The target was a metal-binding protein from Alkalibaculum bacchi.
Target sequence: MDKKRTLNLYGFGCTPAMERVISAVDTMSHDEILIVNCDTSCVSGKIRRMCMEKNYRLEIYRIDKNTMRYIISFHNE
Starting nanobody sequence: QVKLEESGGGSVQAGGSLRLSCAASGHLGSGKVMGWFRQVPGKEREGVARIILGSNITWYADSVRDRFTISQDNAKNTVYLQMNSLKLEDTAIYYCTLDYDWDSLDRDDADVWGQGTQVTVSS

Computed backbone of the complex, before any changes:
């Protein structure tokens, strides 16, 4: 049922990190869950804006001092 | 003037569950953030869980990952915190909070604070 895809973005600048997130989201099917692990703080605001605008589900966790985990999916409809 | 009414606190054995509720009185616009902070007396407060009202966007502290779940009932201006698999270190005063700006999801403060409710986990 759920297909999980993990995207590890460590050491990226803001623009290349977000480009990879967008590319992954653009290829998601409705039963997929995208897990993004990222150490670039500016990505948090961009991911939140994207998920709000498209009404995606987003769960955010802090993994450690510099790393956030974003769990993105289409469900809730 | 928004007022927060908290409920659901209490005592429970380790491994147990509790559900906190927080209802906002007054007029709420879209894009508000509600959630909980907690504080052990003598220590700094910490964010626990936050949600952007009217959306499916949530934030959690890593210490509660996979154990706590925040949810909302927009018709009642109410958010809930389901706390499962409770540990001794979850003992704290839990404060319901509200922020007027959706961009405050992971902010280390809040615009409006409830009175706090005690959660006590015993062995």
């Amino acid at each position: 049922m759920d297909k999980k895809r993990t995207l590890n973005l460590y050491g990226f600048g803001c623009t290349p990190a977000m480009e990879r997130v967008i590319s992954a989201v653009d290829t998601m099917s409705h039963d997929e869950i995208l897990i993004v692990n990222c150490d670039t703080s500016c990505v948090s605001g961009k991911i939140r804006r994207m998920c709000m605008e498209k009404n995606y589900r987003l769960e955010i966790y802090r993994i450690d001092k510099n790393t956030m985990r974003y769990i993105i999916s289409f469900h809730n409809e | 003037q928004v007022k927060l009414e908290e409920s659901g606190g209490g005592s429970v054995q380790a491994g147990g569950s509790l559900r906190l509720s927080c209802a906002a009185s007054g007029h709420l616009g879209s894009g508000k953030v509600m959630g909980w902070f907690r504080q052990v007396p003598g220590k700094e407060r910490e964010g626990v869980a936050r949600i952007i009202l009217g959306s499916n966007i949530t934030w959690y502290a890593d210490s509660v990952r996979d154990r706590f779940t925040i949810s909302q009932d927009n018709a009642k201006n109410t958010v809930y915190l389901q706390m499962n698999s409770l540990k001794l270190e979850d003992t704290a005063i839990y404060y319901c909070t509200l922020d007027y700006d959706w961009d405050s999801l992971d902010r280390d403060d809040a615009d409006v604070w409830g009175q706090g409710t005690q959660v006590t986990v015993s062995s």
All structures and binding outcomes described here were computed, not measured in a laboratory.

The first design combined three replacements in the nanobody, whose residues are numbered sequentially along the chain: Asn56Leu in CDR2, and Asp103Ser and Asp106Asn in CDR3. Predicted affinity was about level with that of the starting nanobody, which remained the baseline. Together the replacements removed two negative charges and exchanged a polar amide for a greasy side chain. Neither the starting nanobody nor this design was given a reliably placed interface, so no contact could explain the result, and the effects of the three replacements could not be separated.

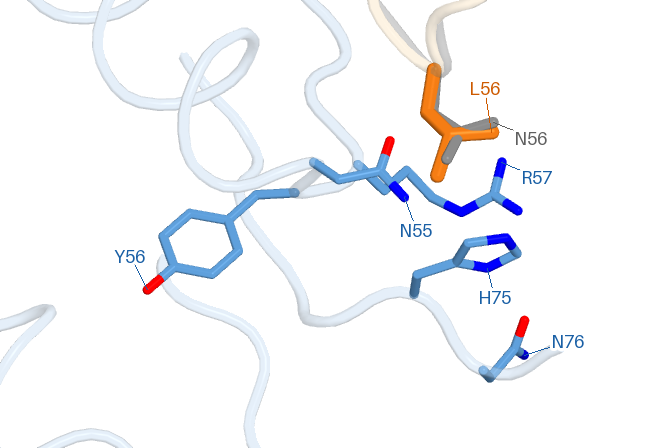
Close-up of Asn56Leu, with the old side chain in gray, the new one in orange and target residues Asn55, Tyr56, Arg57, His75 and Asn76 in blue. The close-ups each come from a single predicted structure, whose polar contacts are dashed; the discussion ignores those that don't recur across predictions.

Ile57Val, a single replacement in CDR2, was tried next on the starting nanobody. The design scored below the baseline, which was kept. Valine is also hydrophobic and branched but is one carbon smaller than isoleucine. A loss of buried greasy surface may therefore have contributed, but this is only an inference, because the binding pose was still uncertain both before and after the change.

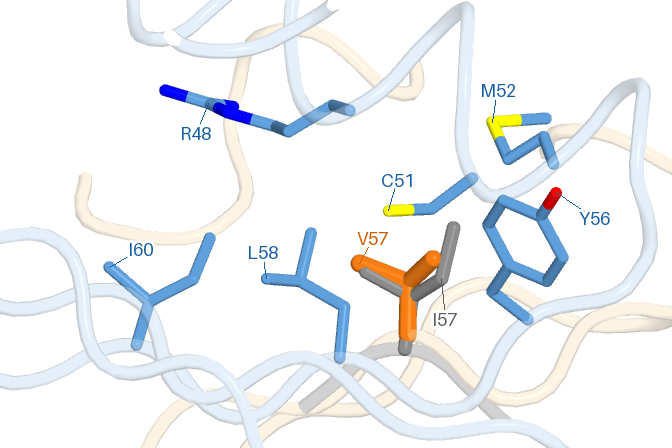
Close-up of Ile57Val, with target residues Arg48, Cys51, Met52, Tyr56, Leu58 and Ile60.

Asp106Gly took away a negatively charged side chain in CDR3 of the starting nanobody. Predicted binding was weaker than the baseline's, and the replacement was not carried forward. Glycine offers neither charge nor a side chain with which to make contact. The target carries several arginines, so losing an acid could plausibly hurt, but without a dependable pose no specific lost contact could be named.

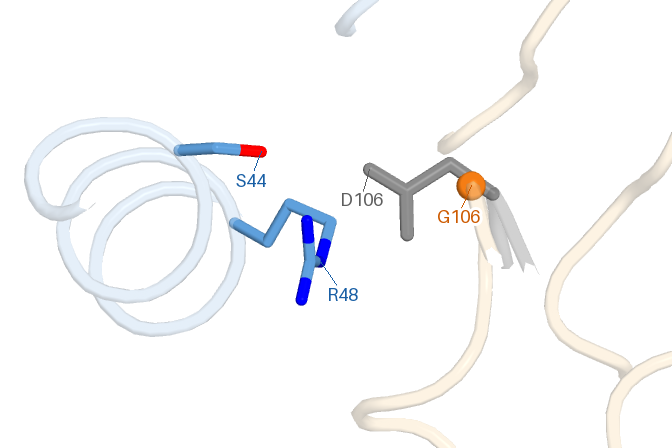
Close-up of Asp106Gly, with target residues Ser44 and Arg48.

Three neighboring CDR2 positions changed together in the next design: Ser55Tyr, Asn56Asp and Thr58Arg. Predicted affinity increased by a large margin, and this design became the baseline. It was also the first with a confident interface, so its contacts could be read, although those of the starting nanobody could not. Binder Tyr55 packed against target Met52. Binder Asp56 formed a salt bridge with target Arg57, lay against target His75 and shared a backbone-to-backbone hydrogen bond with target Leu58. Binder Arg58 made backbone pairings with target Leu58 and Ile60, even though its positive charge sat near that of target Arg57. The new aromatic surface and the acid facing an arginine probably helped, but the gain belonged to the trio as a whole.

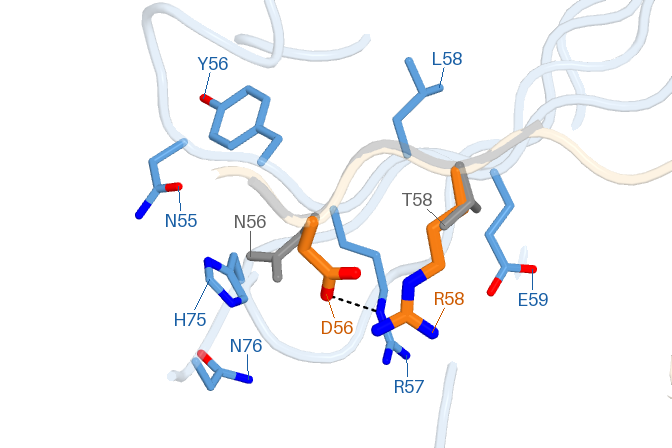
Close-up of Asn56Asp and Thr58Arg, with target residues Asn55, Tyr56, Arg57, Leu58, Glu59, His75 and Asn76.

Lys32Asn in CDR1, Ile57Val in CDR2 and Trp102Pro in CDR3 were then combined. The design scored neither clearly above nor clearly below the baseline, which stayed in place. Binder residue 32 had no steady contact with the target in either version. At position 57, isoleucine had packed against target Cys51, Met52 and Leu58, whereas valine kept only Leu58. At position 102, tryptophan had covered target Arg48, Arg49 and Met52, and proline retained only Met52. Elsewhere, binder Ile52 gained packing on target Arg48 and binder Arg58 gained a salt bridge with target Glu59, while binder Asp106 lost its salt bridge with target Arg48. Gains and losses may have offset one another, but the combination could not show which replacement did what.

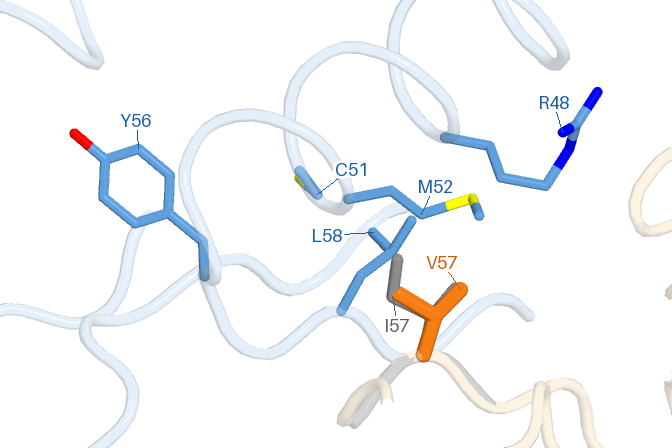
Close-up of Ile57Val, with target residues Arg48, Cys51, Met52, Tyr56 and Leu58.

The following design carried Asp56Asn in CDR2 with Trp102Gly and Asp103Gln in CDR3. Its predicted affinity fell, and the baseline did not change. Binder Asp56 had bridged target Arg57 and packed on His75; asparagine kept the packing on Arg57 and the backbone pairing with Leu58, but not the salt bridge or the His75 contact. Trp102 gave up its packing on target Arg48, Arg49 and Met52, leaving Gly102 with a backbone hydrogen bond to Arg48. Binder residue 103 also kept a backbone hydrogen bond to Arg48, but glutamine could not maintain aspartate's salt bridge. Removing two acids from an arginine-rich surface is a likely reason for the decline, though the glycine may have contributed.

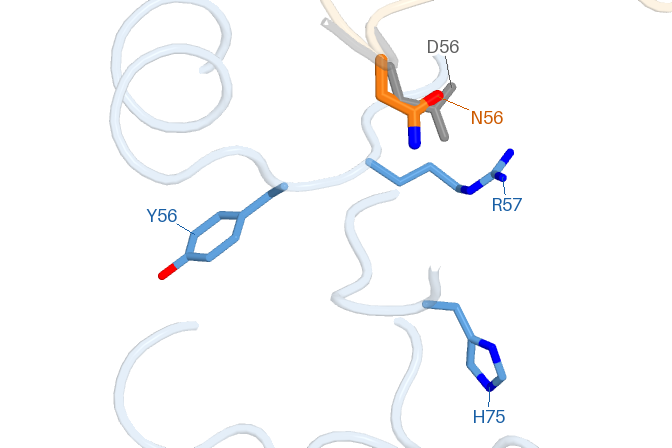
Close-up of Asp56Asn, with target residues Tyr56, Arg57 and His75.

Ile57Pro tested the center of CDR2 on its own. Predicted affinity decreased sharply, and the baseline was retained. Isoleucine had packed against target Cys51, Met52 and Leu58, but with proline the model no longer placed the interface reliably. Proline is rigid and cannot donate a backbone hydrogen bond, so it may have disturbed the loop as well as removing a well-fitting greasy side chain.

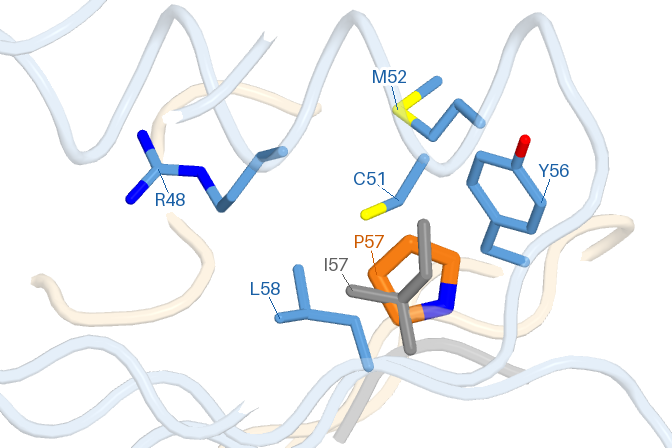
Close-up of Ile57Pro, with target residues Arg48, Cys51, Met52, Tyr56 and Leu58.

Asp56Asn was next examined without any companion. Predicted binding was weaker than the baseline's, so aspartate stayed. The two side chains are nearly the same size, but asparagine is neutral. It kept the backbone pairing with target Leu58 and the packing on Arg57, and it replaced the salt bridge with an ordinary hydrogen bond to Arg57; packing on target His75 disappeared. The comparison suggests that the negative charge itself was valuable here.

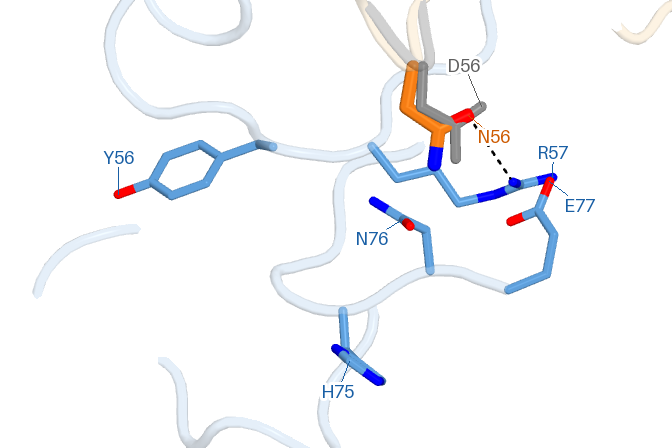
Close-up of Asp56Asn, with target residues Tyr56, Arg57, His75, Asn76 and Glu77.

Tyr55Arg, Asp56Lys and Arg58Lys altered the same CDR2 stretch together. The design scored below the baseline, which remained unchanged. Arg55 still packed on target Met52, and Lys58 preserved the backbone pairings with target Leu58 and Ile60. The clearest difference was at position 56, where a positive charge now faced target Arg57 in place of the aspartate that had bridged it. Repulsion between like charges probably contributed, although the loss of tyrosine's aromatic ring could not be ruled out as another cause.

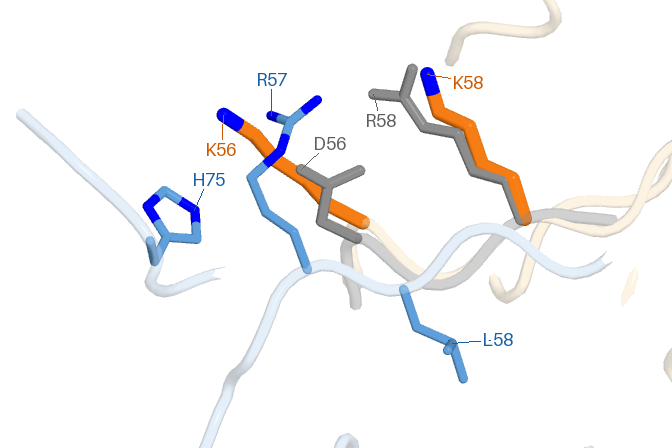
Close-up of Asp56Lys and Arg58Lys, with target residues Arg57, Leu58 and His75.

Another combination joined Asp56Gln and Ile57Trp in CDR2 to Trp102Gln in CDR3. Predicted affinity fell steeply, and none of the replacements was kept. The confident interface was lost, along with the baseline's salt bridge from binder Asp56 to target Arg57 and the packing by Ile57 and Trp102. Tryptophan is much bulkier than isoleucine and may not have fitted the space beside target Cys51, Met52 and Leu58, but the design did not isolate that effect.

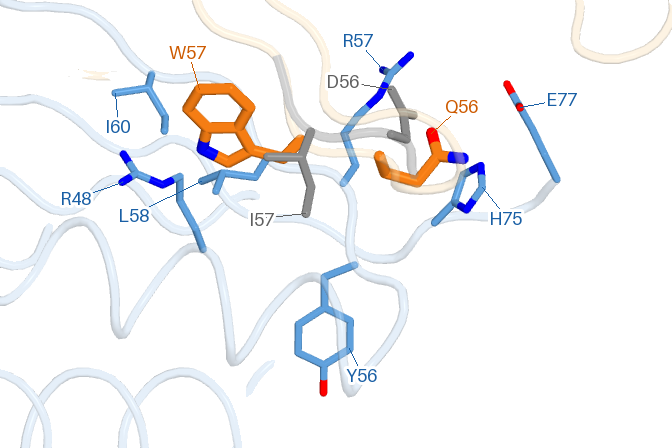
Close-up of Ile57Trp and Asp56Gln, with the variant laid onto the earlier design's pose and target residues Arg48, Tyr56, Arg57, Leu58, Ile60, His75 and Glu77.

Trp102Pro was then tried alone in CDR3. It scored above the baseline and became the new one. The contacts alone would not have foretold this: tryptophan had packed on target Arg48, Arg49 and Met52, while proline touched only Met52, and binder Asp106 lost its salt bridge with Arg48. The one listed gain was packing by binder Ile52 on Arg48. Proline's rigidity may have favored a suitable loop shape, but that remains a guess.

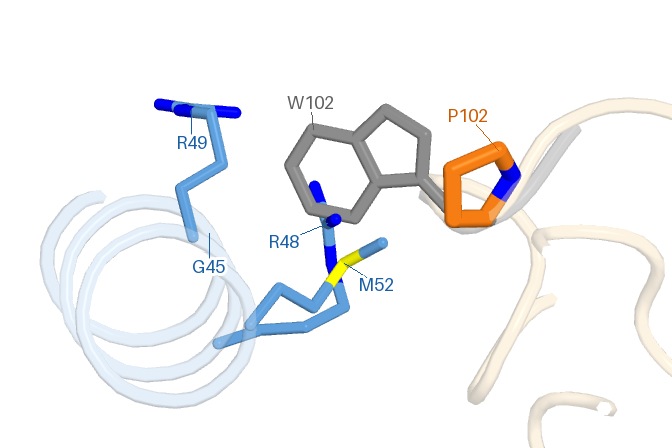
Close-up of Trp102Pro, with target residues Gly45, Arg48, Arg49 and Met52.

With Pro102 in place, Tyr55Phe, Asp56Gln and Arg58Asp were introduced together in CDR2. Predicted affinity decreased, and the baseline was left as it was. Phe55 still packed on target Met52, so that contact did not account for the drop. Gln56 lost the salt bridge with target Arg57 and the contacts with His75 that aspartate had made. Asp58 kept its backbone pairings but brought a negative charge close to target Glu59. The altered charges at positions 56 and 58 offer a reasonable explanation, with their individual shares unknown.

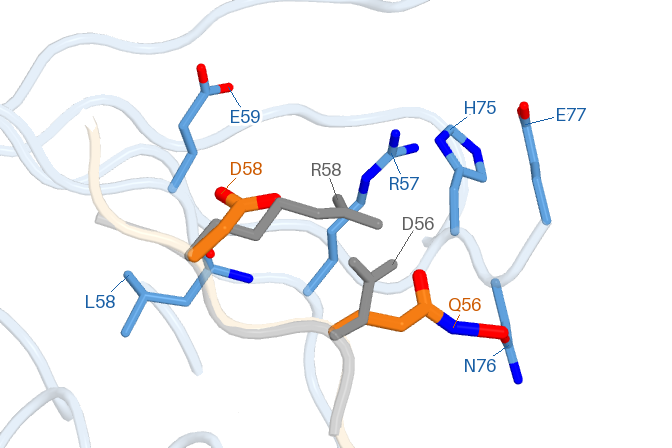
Close-up of Asp56Gln and Arg58Asp, with target residues Arg57, Leu58, Glu59, His75, Asn76 and Glu77.

Ile52Ser, Asp56Lys and Arg58Asn made up the next CDR2 combination. Predicted binding was far weaker than the baseline's, and the trio was set aside. Ile52 had packed on target Arg48 and Met52, whereas the small, polar Ser52 had no steady contact. Lys56 kept some packing and hydrogen bonding but lost the salt bridge with target Arg57. Asn58 retained the backbone pairings, and binder Pro102 lost its contact with Met52. Losing both greasy surface and a favorable charge probably mattered, though the replacements were not tested separately.

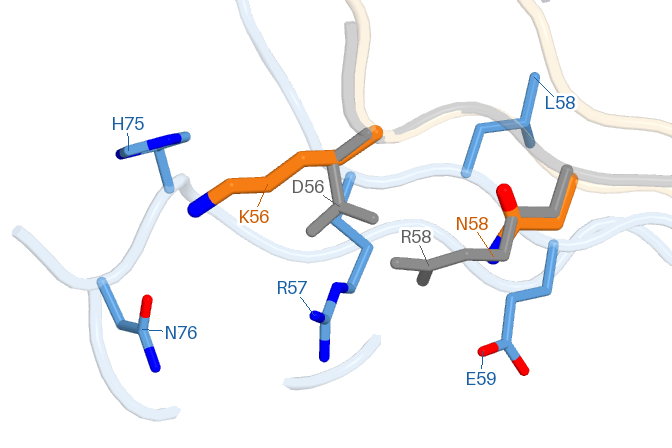
Close-up of Asp56Lys and Arg58Asn, with target residues Arg57, Leu58, Glu59, His75 and Asn76.

Lys32Gln in CDR1 accompanied Tyr100Ser and Leu105Phe in CDR3. The predicted affinity rose, and this design became the baseline. Positions 32 and 100 lacked steady target contacts before and after. At position 105, leucine had packed on target Arg48, while phenylalanine reached both Arg48 and Ile60. Binder Asp106 also regained a salt bridge with Arg48. The larger aromatic surface at 105 is the most visible candidate for the improvement, but the other two replacements could not be excluded.

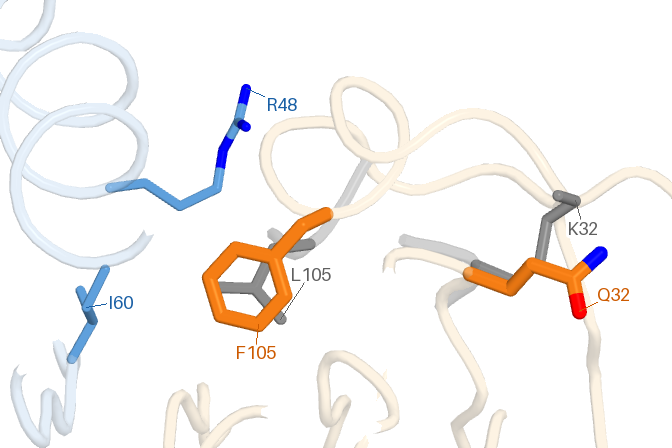
Close-up of Leu105Phe and Lys32Gln, with target residues Arg48 and Ile60.

Gly31Asn in CDR1, Arg58Pro in CDR2 and Phe105Trp in CDR3 followed as a set. The design scored far below the baseline, which was retained. Its interface could no longer be placed with confidence. Gly31 had made only slight contact with target Met52, but Arg58 had paired through its backbone with target Leu58 and Ile60, and Phe105 had packed on Arg48 and Ile60. Proline cannot donate a backbone hydrogen bond, which may have weakened the pairing at 58, although the bulkier Trp105 could also have been at fault.

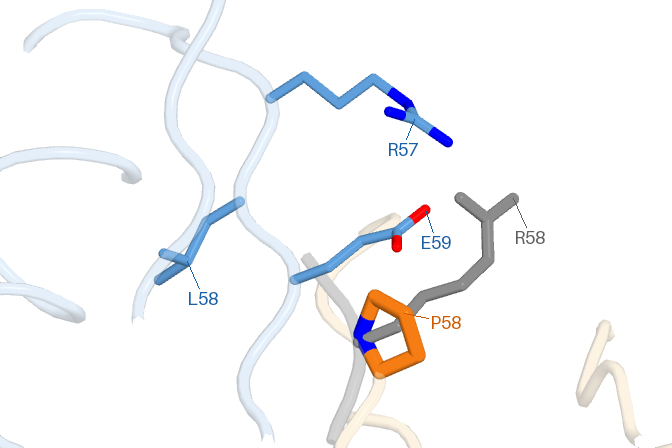
Close-up of Arg58Pro, with target residues Arg57, Leu58 and Glu59.

Gly29Ser added a small polar side chain in CDR1. Predicted affinity was essentially unchanged, and glycine was kept. Neither residue had a steady contact with the target, which fits the lack of a clear effect.

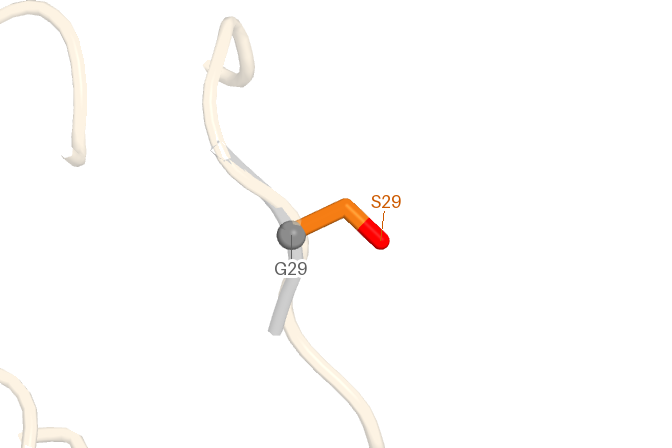
Close-up of Gly29Ser, with no target residue close enough to be drawn.

Leu28Ile, also in CDR1, exchanged one greasy side chain for another of the same size. It scored on a par with the baseline, and leucine stayed. Here too, neither version had a steady target contact.

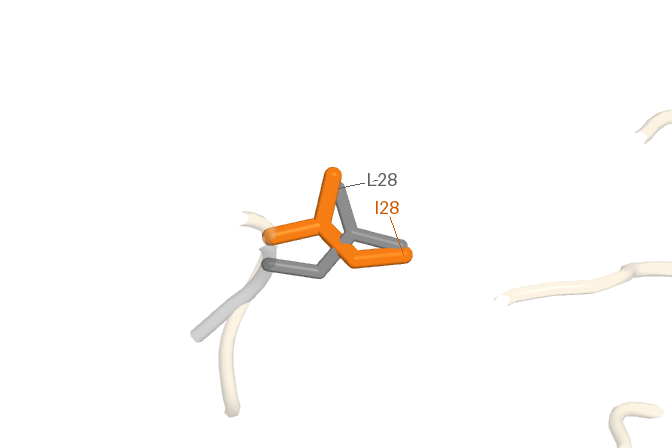
Close-up of Leu28Ile, with no target residue close enough to be drawn.

The best design overall was therefore the one carrying Ser55Tyr, Asn56Asp, Thr58Arg, Trp102Pro, Lys32Gln, Tyr100Ser and Leu105Phe. Its predicted binding was far stronger than that of the starting nanobody.
Final nanobody sequence: QVKLEESGGGSVQAGGSLRLSCAASGHLGSGQVMGWFRQVPGKEREGVARIILGYDIRWYADSVRDRFTISQDNAKNTVYLQMNSLKLEDTAIYYCTLDSDPDSFDRDDADVWGQGTQVTVSS

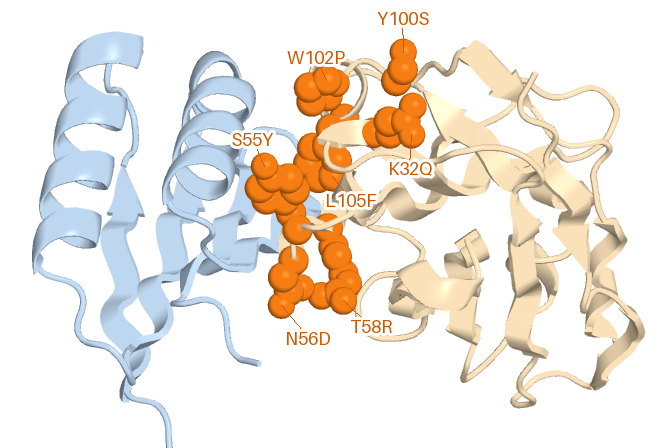
The whole final complex, with the target in pale blue, the binder in pale orange and the side chains that differ from the start shown as orange spheres.

For this target, the predictions favored a CDR2 that combines greasy packing with a well-placed acid. Position 56 gave the clearest lesson: aspartate suited target Arg57, and the neutral asparagine was worse when tested alone. Glutamine and lysine appeared only in weaker combinations. Position 57 favored isoleucine beside target Cys51, Met52 and Leu58; proline was strongly disfavored, valine lost ground before a confident pose existed, and tryptophan failed within a group. Isoleucine at 52 and tyrosine at 55 also supplied packing, but their replacements were never isolated. Arginine at 58 belonged to every improved design from its introduction onward, yet its own contribution remained unresolved; proline there was a risk.

In CDR3, the predictions favored proline at 102 and, less certainly, phenylalanine at 105. Acids at 103 and 106 suited target Arg48, with Arg49 also within reach of Asp103, although the evidence for keeping them came partly from combinations and from designs without a confident pose. The main things to avoid were positive charge opposite target Arg57, loss of the greasy CDR2 contacts, and proline at positions 57 and probably 58. CDR1 positions 28 and 29 offered little leverage.